User: I have a nanobody designed against a Death-on-curing family protein from Legionella. How does it sit?

Target sequence: MKELTYLNLQDIITLNEVILKHYPDEPTGLAKDKSLEATLNRITNHVHYNGVTGIFDIAALYAECLACQQCFNSANKRTALGSMIIFLLLNEMELNVQNDRASDMIVLLANGLVTTKELSLWLKFHCSYKPEEE

Starting nanobody: EVQLVESGGGLVQAGGSLRLSCAASGRTSSLYAMGWFRQAPGKERTFVARIRWRNGNTYYADSVKGRFTISRDNAKNTVYLQMNSLKPEDTAIYYCAANTIYTGRYEYPYWGQGTQVTVSS

Folding the sequences together gives this model.
């Protein structure tokens, strides 16, 4: 079984910073009453204790946890989308939809109109395996 | 945000070897892939080799496969290109290039200045 590559805390902090370079009027940094580390620990707990091992299930967890916990002062949904896409990228998957379409799914997830499992199934349908080339 | 500096180029006789180095600085924790491209006089820049930063997997152009080896030293944020069995056709300016997990797998926004490799017959 191939070992999966996960995002760490700094990957997600840096992603938020990268996004916000394009939006200088939006406040930066971590929200003071939230813990990004605790949010990431929830993802690993699902993997280690609840048997969540599928790439698309884990990608959807990144999206749900980051979109819903509001760990940043701004760009939480954009950071959630980016983290999901980077997790897929790190594990040889490519999401084959326009970014606007993927962004809409994150909004639906955050509003409770799409469940994490429904997002996982949507990812399975729209991703292709992009292995390393030799 | 990422700066690349190549070194190790020079003049070598056909059949010889050279080792190129590319040191990365800046936001290097974000690296996805680093690699080498080359440009012969009057020709288009072409892919030579790349290495995936986090998993270490390597990729080579067919023209260098079996002769060139790409490797990394994570402690030094440095990528090496060991070039063996050099041919006059390998004469080119060799450029180091990199991308990040934030820019995706297909674009290389970061480039070094280039280092000249000349293989005499």
């Amino acid at each position: 079984m191939k070992e999966l590559t996960y995002l760490n805390l700094q990957d997600i902090i840096t992603l938020n910073e990268v996004i916000l370079k394009h939006y200088p009027d939006e406040p930066t940094g971590l929200a003071k009453d939230k813990s990004l580390e605790a949010t990431l620990n929830r993802i690993t707990n699902h993997v280690h204790y609840n048997g969540v091992t599928g790439i698309f299930d884990i990608a959807a967890l990144y999206a749900e946890c980051l979109a819903c916990q509001q760990c940043f002062n701004s760009a939480n949904k954009r950071t959630a989308l980016g983290s999901m896409i980077i997790f897929l990228l790190l594990n040889e998957m490519e999401l084959n939809v326009q970014n606007d379409r993927a962004s809409d799914m994150i909004v639906l997830l955050a509003n409770g109109l799409v469940t994490t499992k429904e997002l996982s199934l949507w990812l399975k349908f729209h991703c292709s395996y992009k292995p390393e080339e030799e | 945000e990422v700066q690349l500096v190549e070194s190790g180029g020079g003049l070598v006789q056909a059949g010889g070897s050279l080792r190129l180095s590319c040191a990365a600085s800046g936001r290097t924790s974000s690296l996805y892939a680093m690699g080498w491209f080359r440009q012969a006089p009057g020709k288009e820049r072409t892919f030579v080799a790349r290495i995936r930063w986090r998993n270490g997997n390597t990729y080579y152009a067919d023209s260098v496969k079996g002769r060139f080896t790409i490797s990394r030293d994570n402690a030094k944020n440095t990528v090496y290109l060991q070039m063996n069995s050099l041919k006059p056709e390998d004469t080119a300016i060799y450029y180091c290039a990199a991308n990040t997990i934030y820019t995706g797998r297909y674009e290389y926004p970061y480039w070094g200045q280039g280092t000249q490799v000349t293989v005499s017959s």

Model: The structures and binding changes here are all computed predictions, not measurements. Numbering runs sequentially along each chain, without an antibody scheme.

In CDR3, Ile101 and Tyr102 rest on a helical target surface comprising Asp11, Thr14, Leu15 and Ile86, while Arg105 and Tyr106 engage the target's loop residue Glu94. In CDR2, Arg52 forms salt bridges with target Glu92 and Glu132, and Arg54 with Asp11. CDR1's Tyr32 lies against target Leu89.

User: Is I101L with Y106P something I'd regret ordering, binding-wise?

Model: Probably; predicted binding gets much worse. Ile101 contacts target Asp11 and Ile86, and Tyr106 hydrogen-bonds to Glu94, but this candidate has no reliable placement. Leucine branches differently and proline constrains the backbone, so either could disturb CDR3.

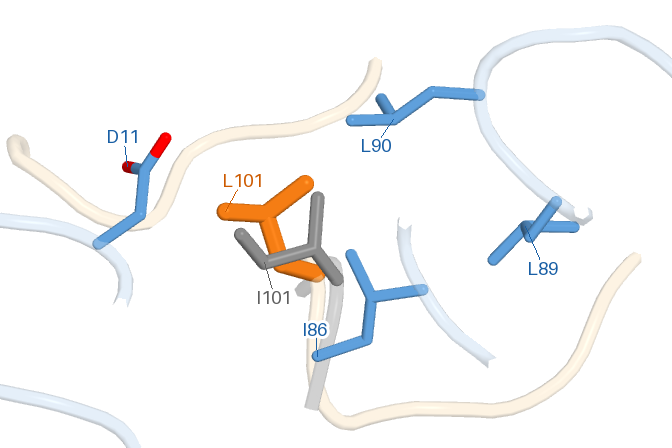
I101L near target Asp11, Ile86, Leu89 and Leu90, with the old side chain gray, the new one orange and target residues blue. Each close-up shows one of several predicted models, with close polar atoms joined by dashes; the description keeps to bonds found in a majority of the models.

User: Do Y32M and N55H strengthen or weaken the complex?

Model: They weaken it greatly in the prediction. Tyr32's ring covers target Leu89, while Asn55 in CDR2 only grazes Glu92. With methionine and histidine there, no dependable pose emerges, so contacts cannot show which change is responsible.

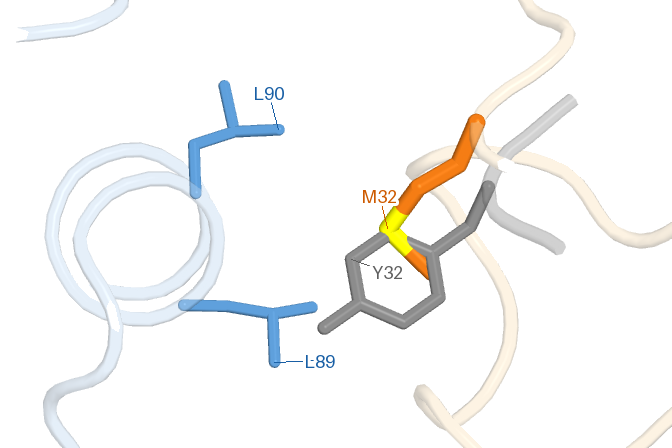
Y32M near target Leu89 and Leu90.

User: Is binding preserved, improved or reduced following Y102F?

Model: Sharply reduced, as modelled. Phenylalanine keeps the packing against target Thr14, Leu15 and Ile86 but loses the hydrogen bond to Asp11's backbone. Other contacts rearrange, and binder Arg52 loses its bridge to Glu92. The tyrosine hydroxyl seems to anchor the ring on this greasy patch.

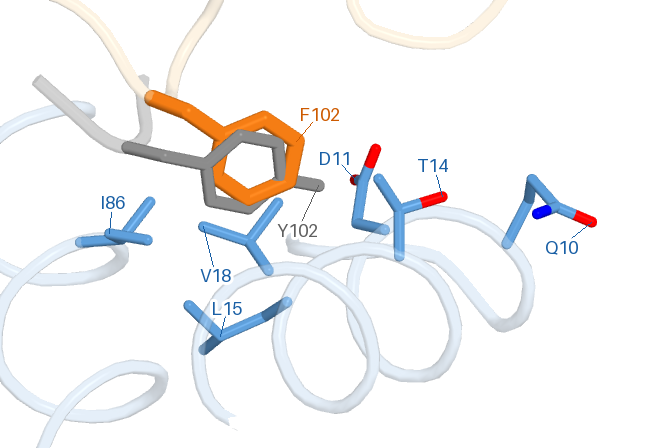
Y102F near target Asp11, Thr14, Leu15 and Ile86.

User: Say what R52F with Y106M does to the interaction.

Model: Nothing notable; the predicted interaction holds, and the starting design stays. Phe52 trades both salt bridges for packing against target Glu92. Met106 touches Glu92, Glu94 and Lys130, bonding to Glu94 through its backbone. The pose shifts, and gains may offset losses.

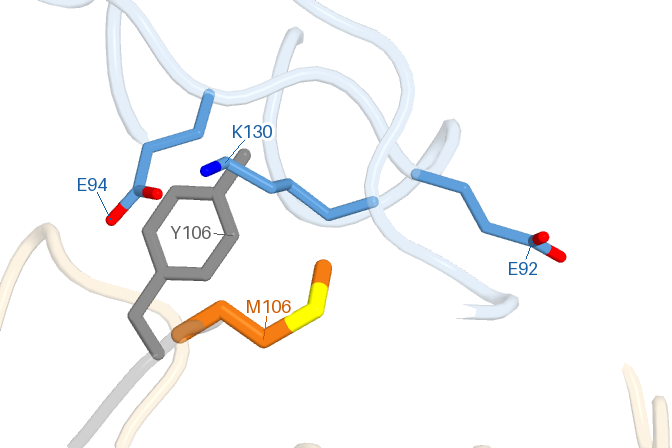
Y106M near target Glu92, Glu94 and Lys130, with the old binder laid onto the new pose.

User: Is the Y32I and R52E version a better binder than the working design?

Model: No, it is predicted to be far poorer. The candidate finds no convincing pose. Glutamate replaces an arginine that pairs with target Glu92 and Glu132, so repulsion is plausible, though replacing Tyr32's ring beside Leu89 may also matter.

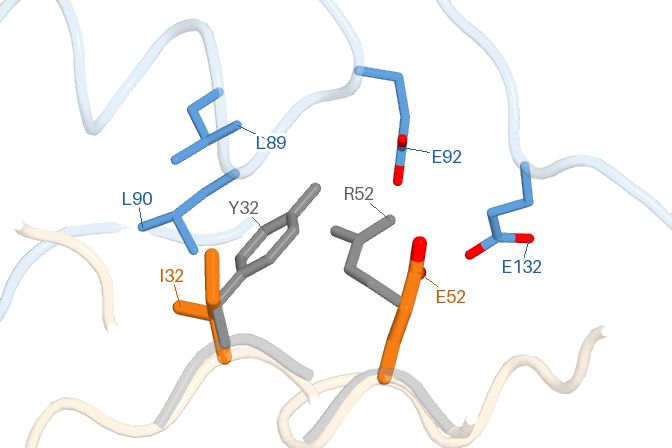
R52E and Y32I near target Leu89, Leu90, Glu92 and Glu132, with the candidate laid onto the earlier pose.

User: Characterise the effect of R54E with Y102W.

Model: Very unfavourable: computed binding suffers, and the placement becomes uncertain. Glu54 would put a negative charge where arginine pairs with target Asp11. Trp102 is bulkier and lacks the hydroxyl that reaches the same residue's backbone. Either could unseat the binder.

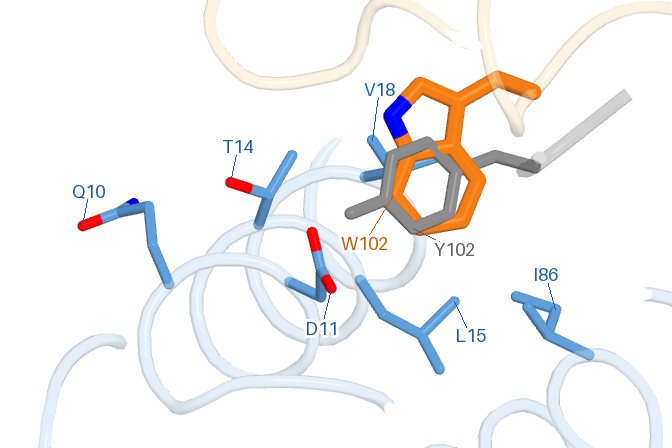
Y102W near target Asp11, Thr14, Leu15 and Ile86.

User: Would I regret ordering N55S?

Model: No, it improves predicted binding and becomes the working design. Asn55 grazes target Glu92, and Ser55 merely brushes Thr5, so direct contacts explain little. Elsewhere, binder Tyr32 gains a hydrogen bond to Leu89's backbone and Tyr59 gains one to Glu92. A smaller side chain may let its neighbours settle.

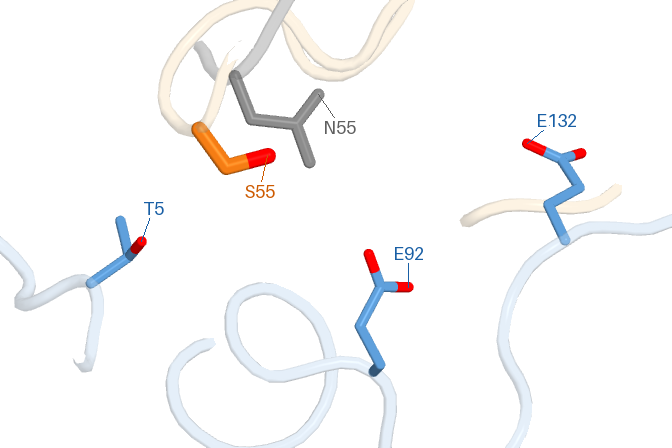
N55S near target Thr5, Glu92 and Glu132.

User: Do Y32L and R52F strengthen or weaken the complex?

Model: They strengthen the modelled complex, and both join the working design. Leu32 gives up the backbone hydrogen bond but keeps contact with target Leu89 and Leu90. Phe52 exchanges its salt bridges for packing on Glu92, and binder Arg54 now reaches Leu90. Nonpolar packing may suit this area, though neither change can be credited alone.

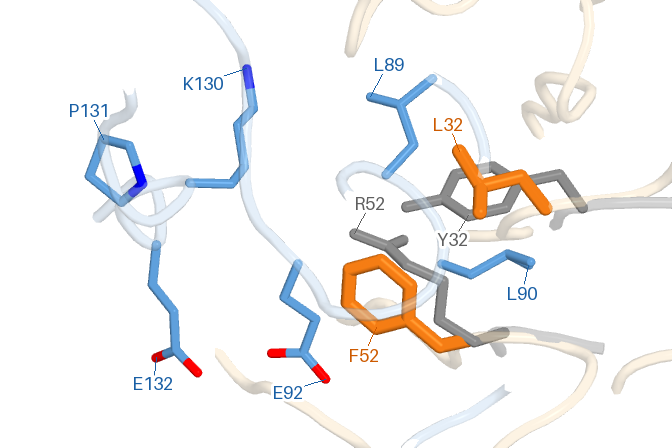
Y32L and R52F near target Leu89, Leu90, Glu92 and Glu132.

User: Is binding preserved, improved or reduced after Y59D?

Model: It is predicted to be greatly reduced. Tyr59 in CDR2 hydrogen-bonds to target Glu92 and Tyr129 and lies against Glu92 and Glu132. Aspartate hardly reaches Glu132 and keeps none of the rest. It is probably too short, and unsuitably charged for these acidic neighbours.

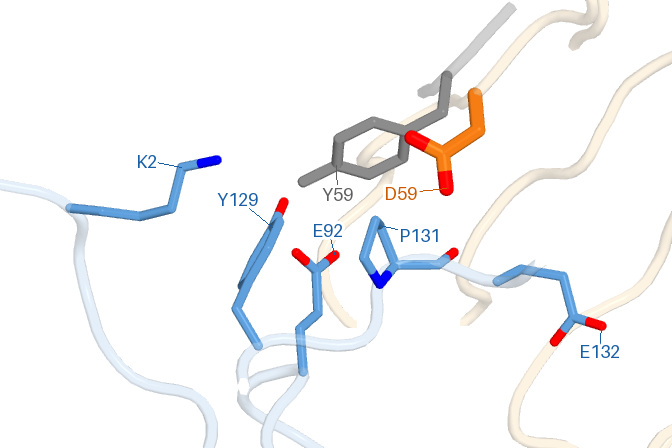
Y59D near target Glu92, Tyr129 and Glu132.

User: Tell me what Y102E with Y106P does to the interaction.

Model: It loosens the predicted interaction severely. Glu102 touches target Thr14 and Val18 but loses Leu15, Ile86 and the Asp11 backbone bond. Pro106 contacts Leu89 and Glu94 without any of tyrosine's hydrogen bonds. A charge on a greasy patch and a lost backbone NH are both plausible costs.

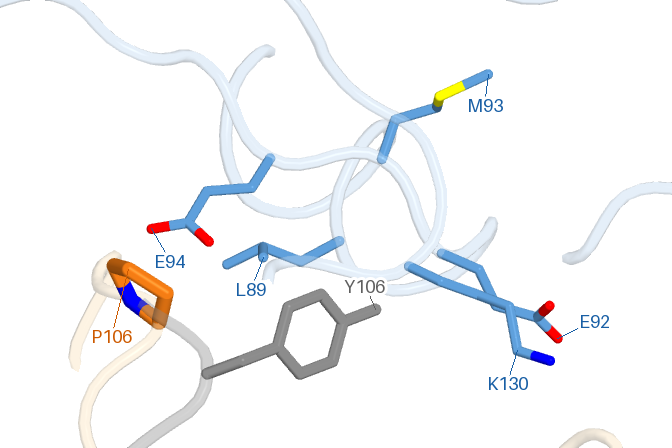
Y106P near target Leu89, Glu92, Glu94 and Lys130.

User: Does Y102K make a better binder than the working design?

Model: No, a much poorer one by prediction, with no trustworthy pose. Flexible, charged lysine probably cannot replace both the ring against target Leu15 and Ile86 and the hydroxyl at Asp11's backbone.

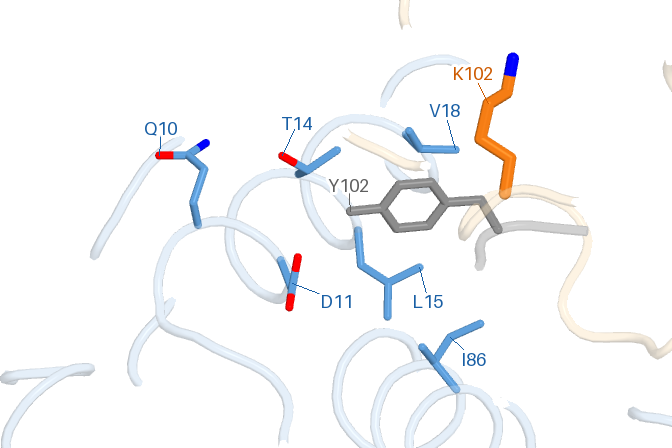
Y102K near target Asp11, Thr14, Leu15 and Ile86.

User: How would you characterise S55Q?

Model: Strongly unfavourable for computed binding. Glutamine presses against target Thr5, which serine only brushes. Meanwhile binder Leu32 and Arg54 lose Leu90, and Phe52 loses Glu92. The longer side chain may prop the surrounding loops away.

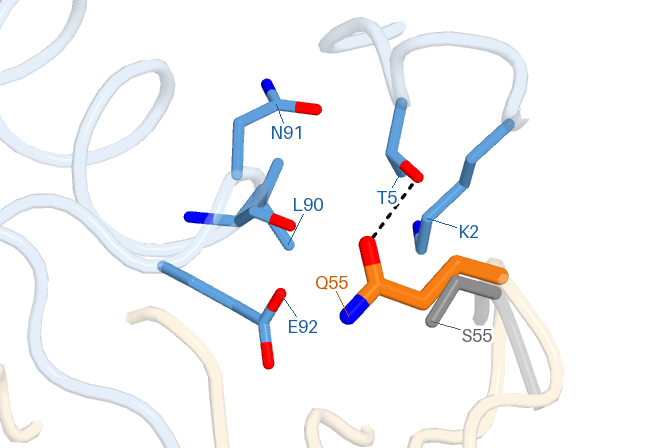
S55Q near target Thr5, Leu90 and Glu92.

User: Is R27E with Y106M an order I'd regret?

Model: No, predicted binding improves, and the working design takes both. Arg27 in CDR1 sits near target Lys21, a like charge; Glu27 makes no lasting contact. Met106 loses several of tyrosine's contacts but retains packing on Leu89 and Glu92 and its backbone bond to Glu94. Binder Arg50 gains a salt bridge to Glu132. Relieved repulsion may help, but the two changes' shares are unknown.

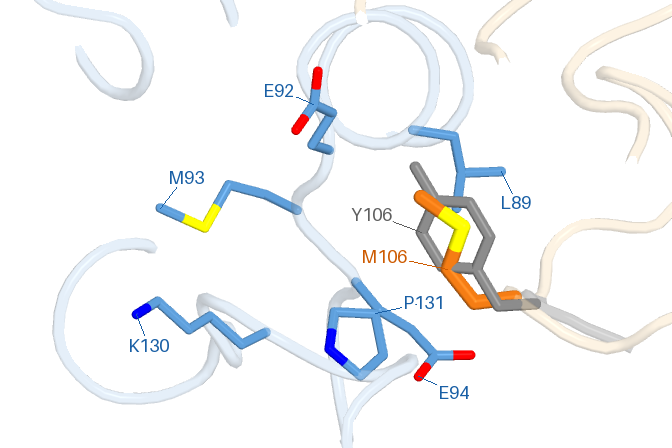
Y106M near target Leu89, Glu92, Glu94 and Lys130.

User: Do F52N and M106P strengthen the complex or weaken it?

Model: They weaken it substantially in the model. Asn52 hydrogen-bonds to target Glu92 in place of the ring's packing. Pro106 touches Leu89 and Glu94 but, lacking a backbone NH, loses the bond to Glu94. Binder Arg50 also switches from Glu132 to Glu92. Either change could be responsible.

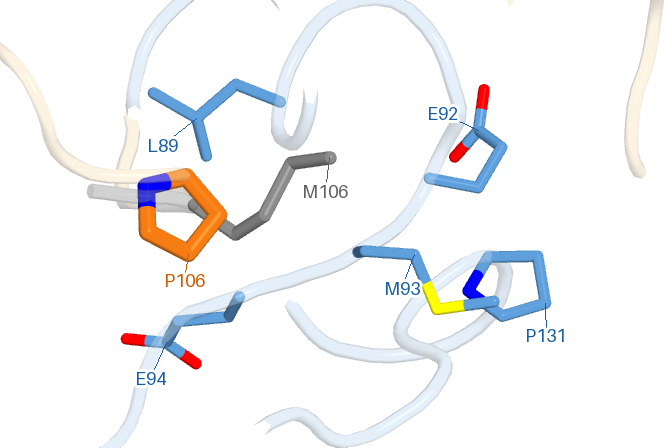
M106P near target Leu89, Glu92 and Glu94.

User: Following Y59D and I101V, is binding preserved, improved or reduced?

Model: Heavily reduced, according to the prediction. Asp59 puts a like charge beside target Glu92, where tyrosine makes a hydrogen bond. The shorter Val101 keeps Ile86 and Leu90 but loses Asp11, and binder Tyr102 loses its bond there too. Y59D is costly alone, so valine's share is unclear.

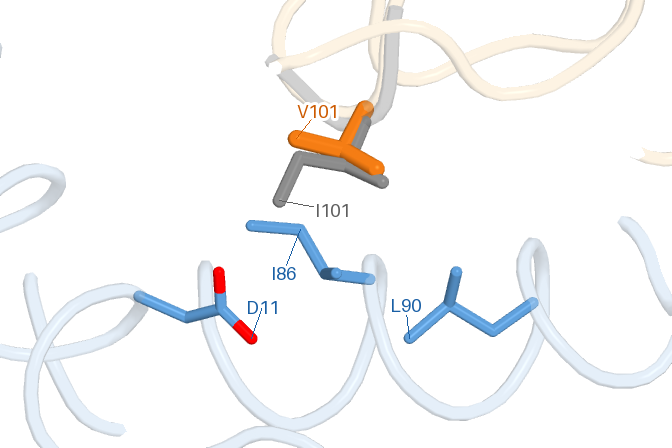
I101V near target Asp11, Ile86 and Leu90.

User: Say what S55N does to the interaction.

Model: It loosens the modelled interaction. The restored asparagine gains a hydrogen bond to target Glu92, yet binder Phe47 and Arg50 lose their hold on Glu132. This again suggests that staying small matters more here than adding a contact.

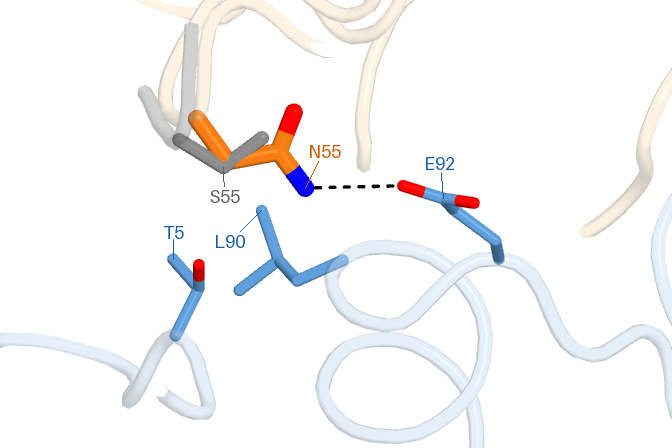
S55N near target Thr5, Leu90 and Glu92.

User: Is the Y59R and Y102N version better than the working design?

Model: No, it is expected to bind far more poorly. Arg59 forms a salt bridge with target Glu92 but also approaches the positive Lys2. Asn102 touches only Val18, abandoning tyrosine's patch and backbone bond, and the pose shifts. Given the other changes at 102, losing tyrosine is a likely contributor.

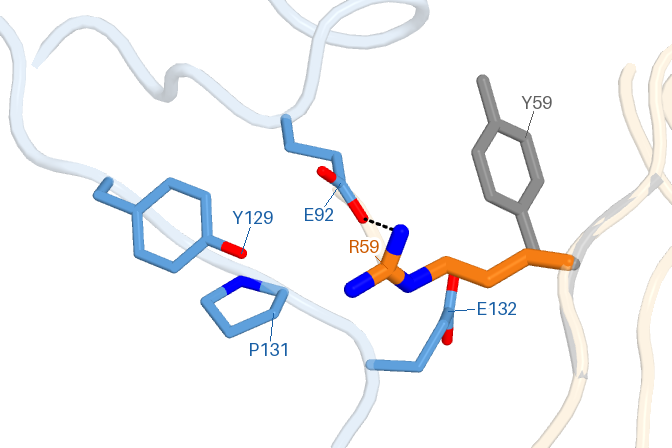
Y59R near target Glu92, Tyr129 and Glu132, with the old binder laid onto the new pose.

User: Characterise the effect of R54N with I101L.

Model: Highly unfavourable: predicted binding suffers, and no credible pose remains. Arg54 pairs with target Asp11 and lies along Thr5 and Leu90, a role that short, neutral asparagine is unlikely to fill. Leucine also reshapes the side chain that meets Asp11, Ile86 and Leu90. Their effects cannot be separated.

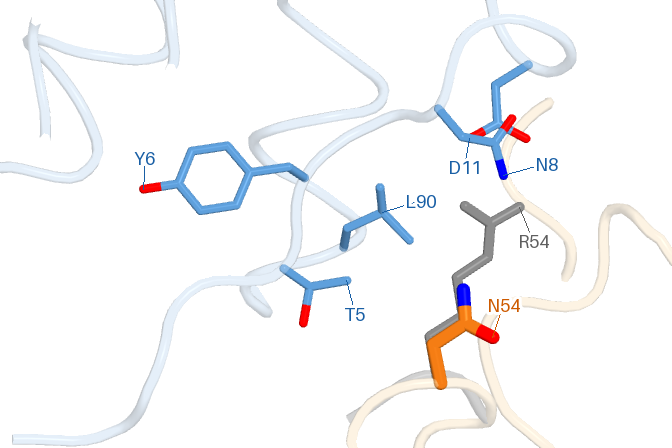
R54N near target Thr5, Asp11 and Leu90, with the candidate laid onto the earlier pose.

User: Which design is best overall?

Model: The one carrying R27E, Y32L, R52F, N55S and Y106M. Its predicted binding is far better than the start's, and its interface is modelled with confidence.

Final nanobody: EVQLVESGGGLVQAGGSLRLSCAASGETSSLLAMGWFRQAPGKERTFVARIFWRSGNTYYADSVKGRFTISRDNAKNTVYLQMNSLKPEDTAIYYCAANTIYTGRMEYPYWGQGTQVTVSS

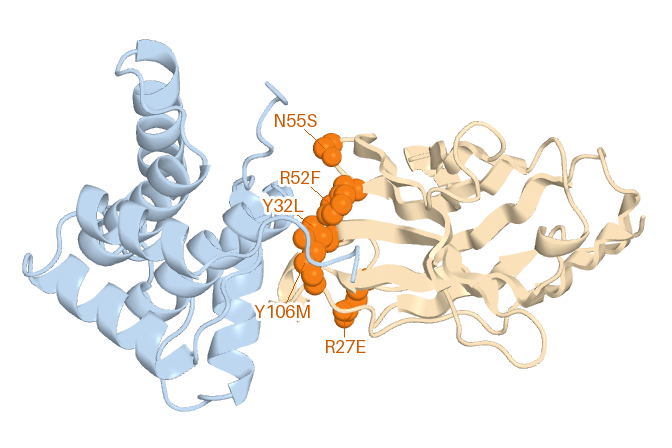
The whole final complex, with the target pale blue, the binder pale orange and side chains that differ from the start as orange spheres.

User: What does this target want from a binder?

Model: On the helical surface, the predictions favor Tyr102, with its ring against target Thr14, Leu15 and Ile86 and its hydroxyl at Asp11's backbone. Even phenylalanine falls well short. They also favor keeping Ile101 and the long, positive Arg54 beside target Asp11 and Leu90, though those two are only changed in pairs.

Around target Leu89, Leu90 and Glu92, the favored design offers nonpolar Leu32, Phe52 and Met106. Binder Tyr59 and Asn57 hydrogen-bond to Glu92, while Arg50 and Arg105 pair with target Glu132 and Glu94. Position 55 does best with a small serine.

The predictions argue against acidic residues facing the target's acids, larger side chains at 55 and any tested replacement for Tyr102. More tentatively, since the evidence comes from paired changes, they disfavor proline at 106 and a positive charge at 27 near target Lys21.